Side-chain replacements in a minibinder against the phosphocarrier protein HPr

The target is the phosphocarrier protein HPr: MNALSSQKDEIVREFPIVNQRGLHARASAKFVQLASGFNATVHVEKDGVKVGGTSIMGLMMLAASPGFSIRVTASGPQASEVIDALEQLVASRFGEEA

The starting minibinder is: GVDEAVDAISKADRASAAVMLENYYDREPGSFAEVTFRAARVARKEGDPEKAMIFLLIIRQLDPEGYERVRERLRALQ

Folding the sequences together gives this model.
Amino acid sequence: MNALSSQKDEIVREFPIVNQRGLHARASAKFVQLASGFNATVHVEKDGVKVGGTSIMGLMMLAASPGFSIRVTASGPQASEVIDALEQLVASRFGEEA
Amino acid sequence: GVDEAVDAISKADRASAAVMLENYYDREPGSFAEVTFRAARVARKEGDPEKAMIFLLIIRQLDPEGYERVRERLRALQ
């Protein structure tokens, strides 16, 4: 079944939340803006709740903060590019000093 | 002031408006609940209830007492 499963492959990565305020409004807006710039579909999951990666309301409702991770899935023509970019955004604390 | 902030937030797309409202709290927390109420009211009037919900989520996180007052004021208008 490996060949059939690869036809629907998503790239999945876990991003630890490292900025002090987590997925607050400004951070969520940056995430959405970045994800929207790629030809790819992004979802974000925490504690079994999955939201669209371009939904600012959804991202904020996850309430992700330091000590938690989010699971990010990307699919589509630019899945590798968007997930790499999002990983860097999160790892860099959304450009926040804390 | 309040009038200018509500106007700018109301004209912005959902993501920009959310950032503007959060930035407003950082600068002017004393009038934050009023700006939130008026911006949410405008969003509802313009047929964008999701935008209004985004504003309610922001105030719920930053000022839970203000959130309850804003929520009640919005309910009273229905």

All structures and all effects on binding described here are computed predictions, not measurements.

Given Ala18Trp, in the binder's second helix, the first candidate is expected to fall far short of the starting design in binding HPr. Ala18 only grazes the target's Ala25 and Ile56, and with tryptophan in its place the binder cannot be positioned reliably. The light contact probably marks a narrow gap, with room for a methyl group but not for an indole ring. The starting sequence remains the working design.

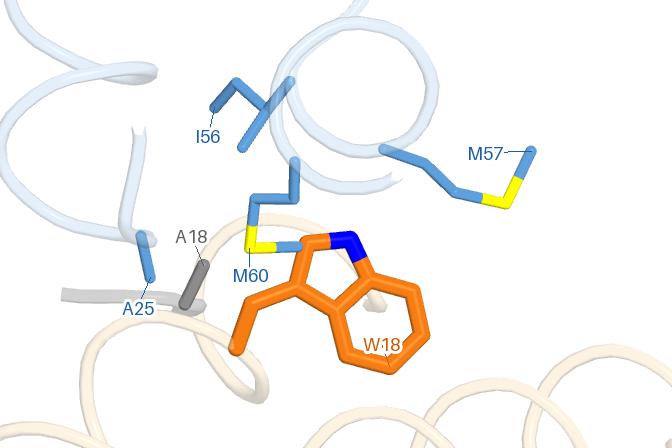
Ala18Trp, with the old side chain in gray, the new one in orange, and target residues Ala25, Ile56, Met57 and Met60 in blue. Each close-up shows one of several predicted models, with close polar atoms joined by dashes; the text counts only contacts that most of the models share.

The predicted interaction with HPr benefits when Val42Ile and Glu72Ala are made together. These positions lie in the binder's third and fifth helices, and neither keeps a lasting contact with the target before or after. Elsewhere, binder Gln61 comes to rest on target Met60, while binder Glu22 and Glu50 lose their packing against target Ala25 and Met57, respectively. The contacts do not explain the gain, and neither replacement can be credited alone. Both enter the working design.

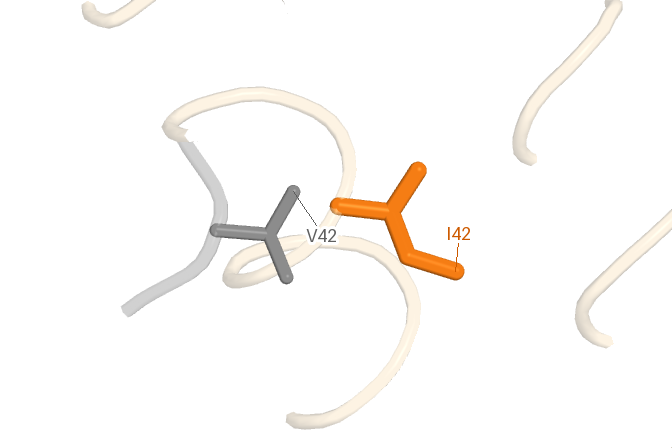
Val42Ile, with no target residue near enough to be drawn.

Introduced into the binder's fourth helix, Met53Tyr lowers the predicted affinity. The methionine brushes target Met57, whereas the tyrosine finds no steady partner. The binder shifts, so that its Ala15 leaves target Ala29 and Gln33 and its Asp26 loses a salt bridge to target Arg21. A rigid ring may be harder to accommodate here than a flexible chain, and Met53 is retained.

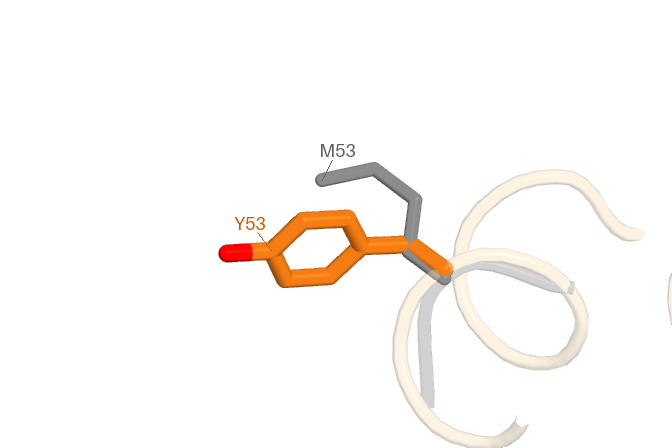
Met53Tyr, with the old binder laid onto the new pose and no target residue near enough to be drawn.

The next candidate combines Ser16Val with Ile54Val and is modelled as a far looser binder than the working design. In the second helix, Ser16 has a marginal contact with target Gln33 that valine does not maintain. In the fourth, Ile54 lies against target Ile56 and Met57, while the shorter valine only skims Met57 and Met60. The binder's Glu22 regains its packing on target Ala25, but its Ala15 and Gln61 lose theirs on the target. Thinner hydrophobic contact at position 54 is a plausible cause, although the two effects cannot be separated. Neither replacement is kept.

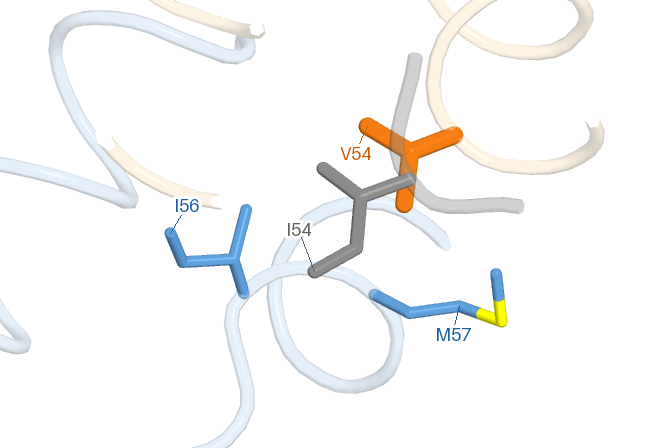
Ile54Val beside target Ile56 and Met57.

With Gln61Trp in place in the fourth helix, computed binding is much weaker than for the working design. The glutamine leans on target Met60, but the tryptophan candidate has no well-defined placement on HPr. Aromatic rings often pair well with methionine, yet this one may be too bulky for the site, or may lack polar groups that the position needs. Gln61 stays.

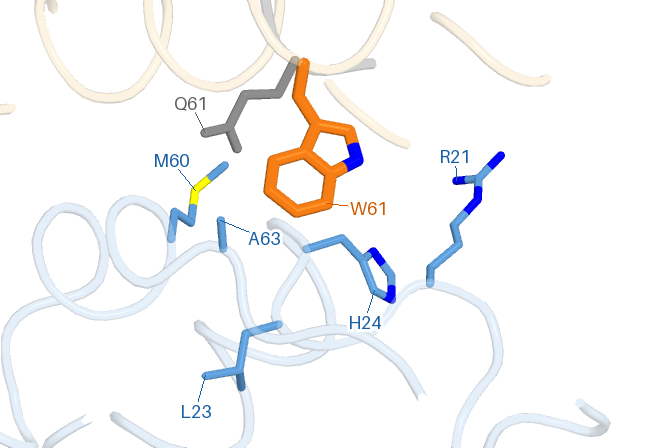
Gln61Trp among target Arg21, Leu23, His24, Met60 and Ala63.

Together, Ile54Phe and Leu62Val seem to diminish predicted affinity sharply. Both lie in the binder's fourth helix, where Ile54 meets target Ile56 and Met57 and Leu62 just reaches target Arg21. No dependable complex emerges after the change. Phenylalanine preserves hydrophobicity but not shape, so crowding is possible, though the shortening at position 62 may also contribute. The pair is dropped.

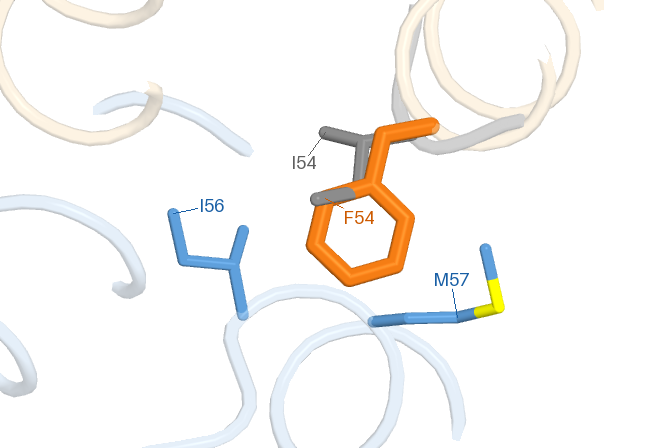
Ile54Phe beside target Ile56 and Met57, with the candidate laid onto the earlier design's pose.

Given Glu22Leu, in the second helix, the candidate is expected to bind far less well than the working design. Glu22 forms salt bridges with target Arg21 and Arg26, and hydrogen bonds with His24 and the backbone of Ala25 and Arg26. Positive side chains and backbone amides make a natural site for a carboxylate. Leucine offers neither charge nor hydrogen bonding, which probably explains why the binder no longer finds a convincing position. Glu22 is retained.

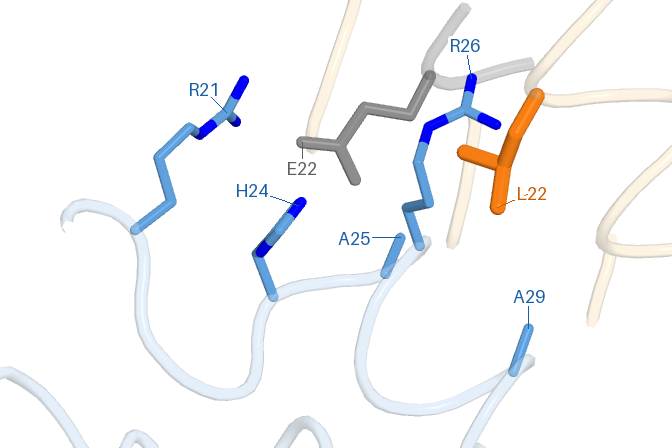
Glu22Leu among target Arg21, His24, Ala25, Arg26 and Ala29.

The modelled interaction with HPr benefits from Ile58Val, in the fourth helix. Isoleucine touches target Ala25 and Met60, while valine, one carbon smaller, keeps only Met60. Binder Glu22 now packs against target Ala25, binder Glu50 returns to target Met57, and binder Leu57 moves from target Met57 to Met61. Binder Ala15 meanwhile draws away from target Ala29 and Gln33. The smaller side chain may let its neighbours settle more comfortably, even though it touches less of the target itself. Val58 joins the working design.

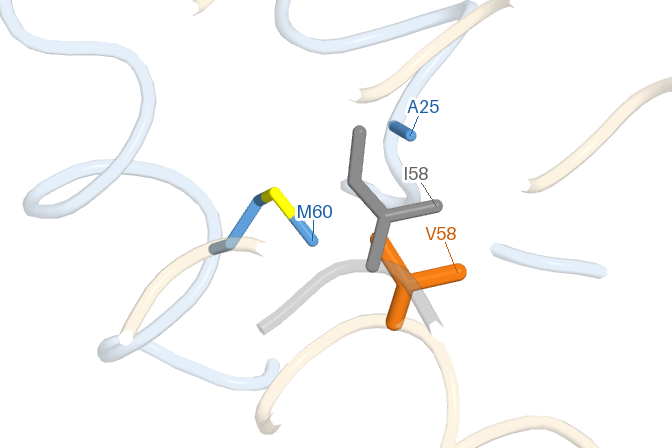
Ile58Val beside target Ala25 and Met60.

Introduced into the same helix, Glu50Val severely compromises predicted affinity. Glu50 rests against target Met57, so a nonpolar side chain might look suitable, but valine holds no stable contact and the binder adopts a different pose. Glutamate may supply reach that valine lacks, or better support the helix, since side chains branched at the beta carbon tend to be poorer helix formers. The working design keeps Glu50.

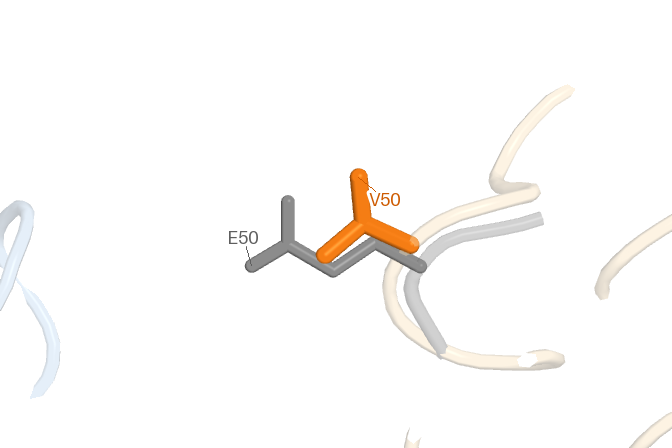
Glu50Val, with the old binder laid onto the new pose and no target residue near enough to be drawn.

The candidate carrying Val19Gln is predicted to be a much looser binder than the working design. Val19, in the second helix, sits against target Arg26, and with glutamine there the arrangement of the complex becomes uncertain. Arginine has a hydrocarbon stem as well as a charged tip. A compact nonpolar neighbour may hold it in place for the binder's acidic residues better than a flexible amide can. Val19 remains.

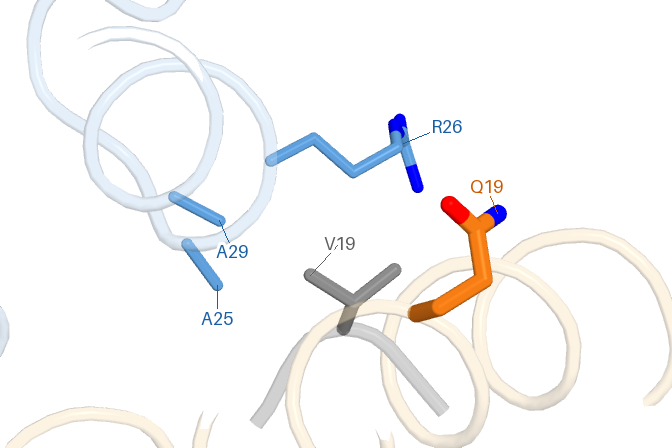
Val19Gln near target Ala25, Arg26 and Ala29, with the candidate laid onto the earlier design's pose.

With Glu22Ser in place, modelled binding is far weaker than for the working design. The glutamate's network with target Arg21, His24, Ala25 and Arg26 disappears, and the binder docks differently, with the serine against target Met57. A short, neutral hydroxyl apparently cannot do the work of the carboxylate, so polarity alone seems insufficient here. The replacement is set aside.

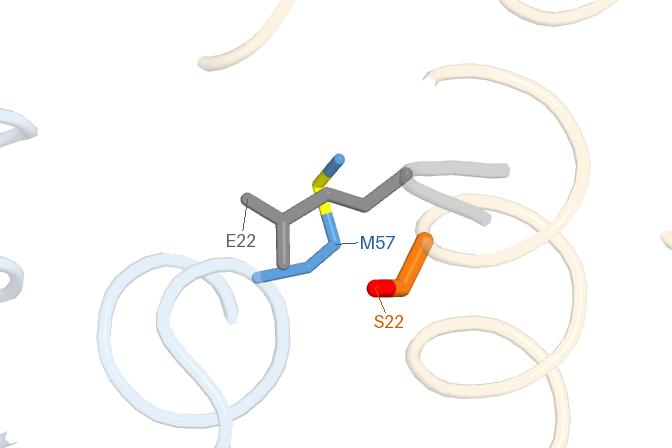
Glu22Ser near target Met57, with the old binder laid onto the new pose.

Ala15Ile, in the second helix, seems to enhance predicted affinity. In the working design the alanine makes only glancing contact with target Ile56. Isoleucine packs against both Ala29 and Ile56, and elsewhere binder Leu62 settles onto target Arg21. The larger side chain probably fills a nonpolar space between these helical residues of HPr that alanine leaves open. Ile15 is carried forward.

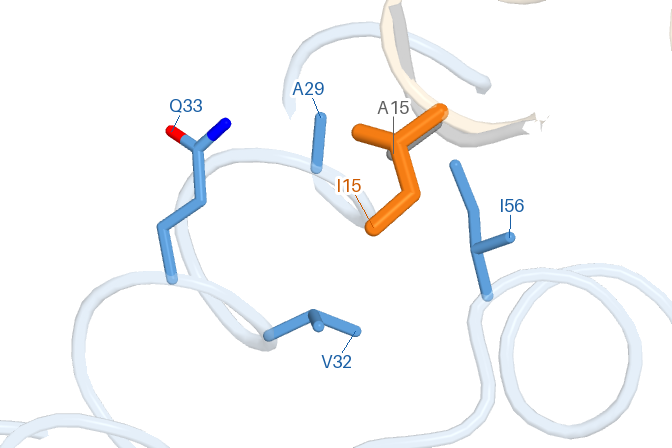
Ala15Ile among target Ala29, Val32, Gln33 and Ile56.

Given Gln61Tyr, the candidate is expected to fall short of the working design in binding HPr. By this stage Gln61 donates a hydrogen bond to the backbone of target Arg21 and lies against His24, both loop residues. Tyrosine bonds instead to the backbone of target Leu23 and Met60, and packs against these residues and His24. However, binder Glu22 loses its salt bridge to Arg21, and binder Leu62 loses its contact with the same arginine. As with tryptophan, a large ring at position 61 may disturb more than it adds. Gln61 is kept.

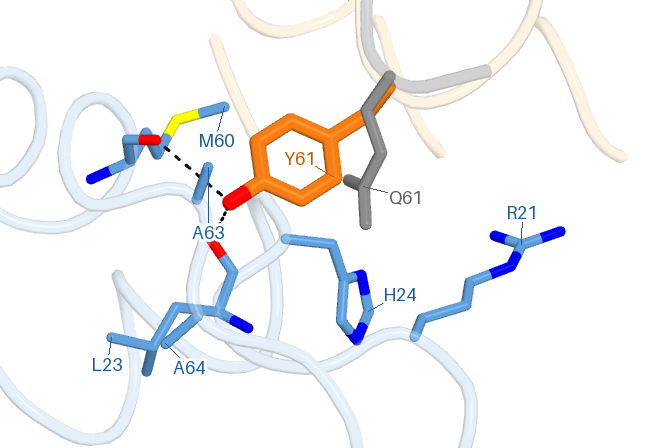
Gln61Tyr among target Arg21, Leu23, His24, Met60, Ala63 and Ala64.

The computed interaction with HPr suffers greatly in the Ile15Lys candidate. Where isoleucine nestles against target Ala29 and Ile56, lysine leaves the binder without a trustworthy pose. Neither of those side chains can compensate an ammonium group for the water it would shed, so the cost of burying a charge is a likely reason. Ile15 stays.

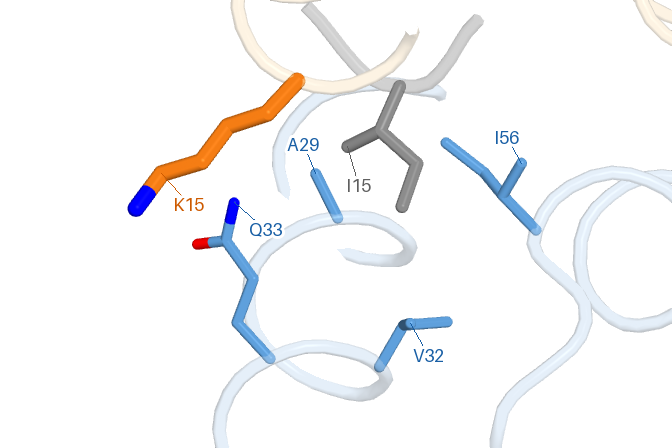
Ile15Lys near target Ala29, Val32, Gln33 and Ile56, with the candidate laid onto the earlier design's pose.

Introduced at the same position, Ile15Met leaves predicted affinity about the same. Methionine keeps the contacts with target Ala29 and Ile56 and extends to Val32 and Gln33. Its wider reach may be offset by the cost of ordering a more flexible chain. The site appears to accept more than one nonpolar shape, but with no clear gain the working design retains isoleucine.

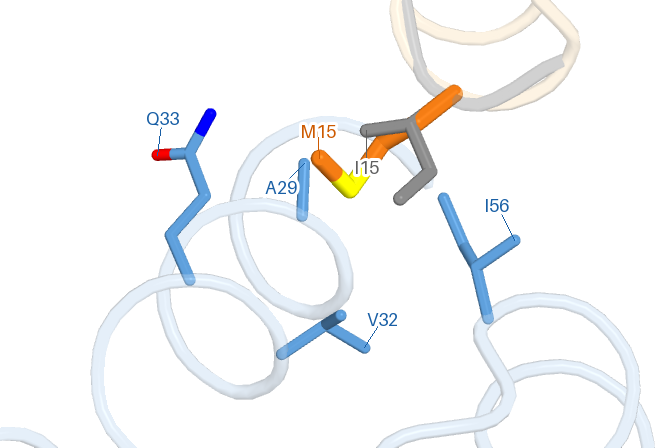
Ile15Met among target Ala29, Val32, Gln33 and Ile56.

The candidate bearing Glu22Asp is modelled as a far looser binder than the working design. Aspartate preserves the salt bridges to target Arg21 and Arg26 and still touches Ala25 and Arg26. It loses the hydrogen bond and packing with His24, along with the hydrogen bonds to the backbone of Ala25 and Arg26, and binder Leu62 parts from Arg21. Flexible arginines can presumably follow a shorter acid, whereas the backbone cannot, so length seems to matter here as well as charge. Glu22 is retained.

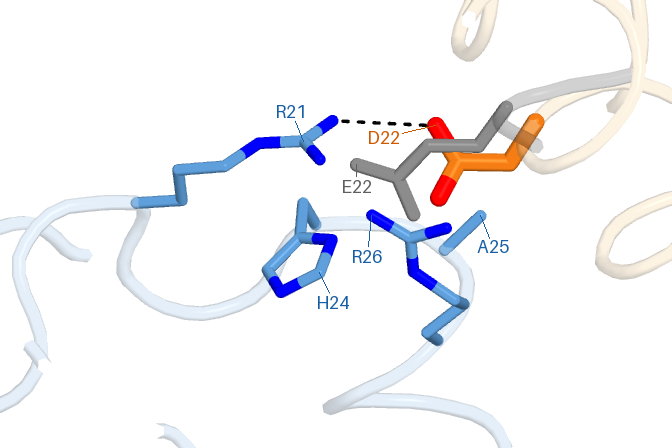
Glu22Asp among target Arg21, His24, Ala25 and Arg26.

The best design overall carries Ala15Ile, Val42Ile, Ile58Val and Glu72Ala. It is predicted to bind far better than the starting design, with a confidently modelled interface.

Its sequence is: GVDEAVDAISKADRISAAVMLENYYDREPGSFAEVTFRAARIARKEGDPEKAMIFLLVIRQLDPEGYERVRARLRALQ

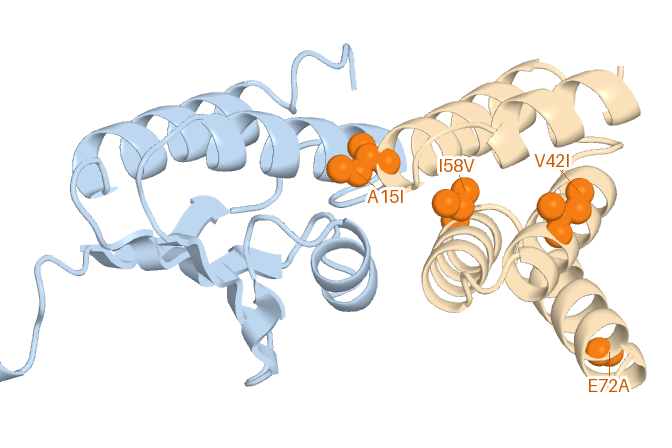
The whole final complex, with the target in pale blue, the binder in pale orange, and the side chains that differ from the start as orange spheres.

The predictions favor a binder that meets HPr with a cluster of polar residues beside a fitted hydrophobic surface. On the binder's second helix, position 22 calls for glutamate, which reaches target Arg21, His24 and Arg26 as well as the backbone of Ala25 and Arg26. Leucine, serine and even aspartate all fare much worse. Binder Asn23 hydrogen-bonds to Arg26 and binder Asp26 pairs with both arginines, although neither position is varied here. Valine is favored over glutamine at position 19, and position 15 prefers a sizeable nonpolar side chain, isoleucine or methionine, against target Ala29 and Ile56.

On the fourth helix, the favored arrangement sets binder Glu50, Met53, Ile54, Leu57 and Val58 against the target's Met57, Met60 and Met61, with valine preferred to isoleucine at 58. Binder Gln61 and Leu62 engage the target loop around Arg21. The case for Ile54 and Leu62 rests only on paired replacements. The predictions disfavor lysine at position 15, valine at 50 and large aromatic rings at 18, 53 and 61, and they suggest avoiding new contacts that come at the expense of the network around Glu22.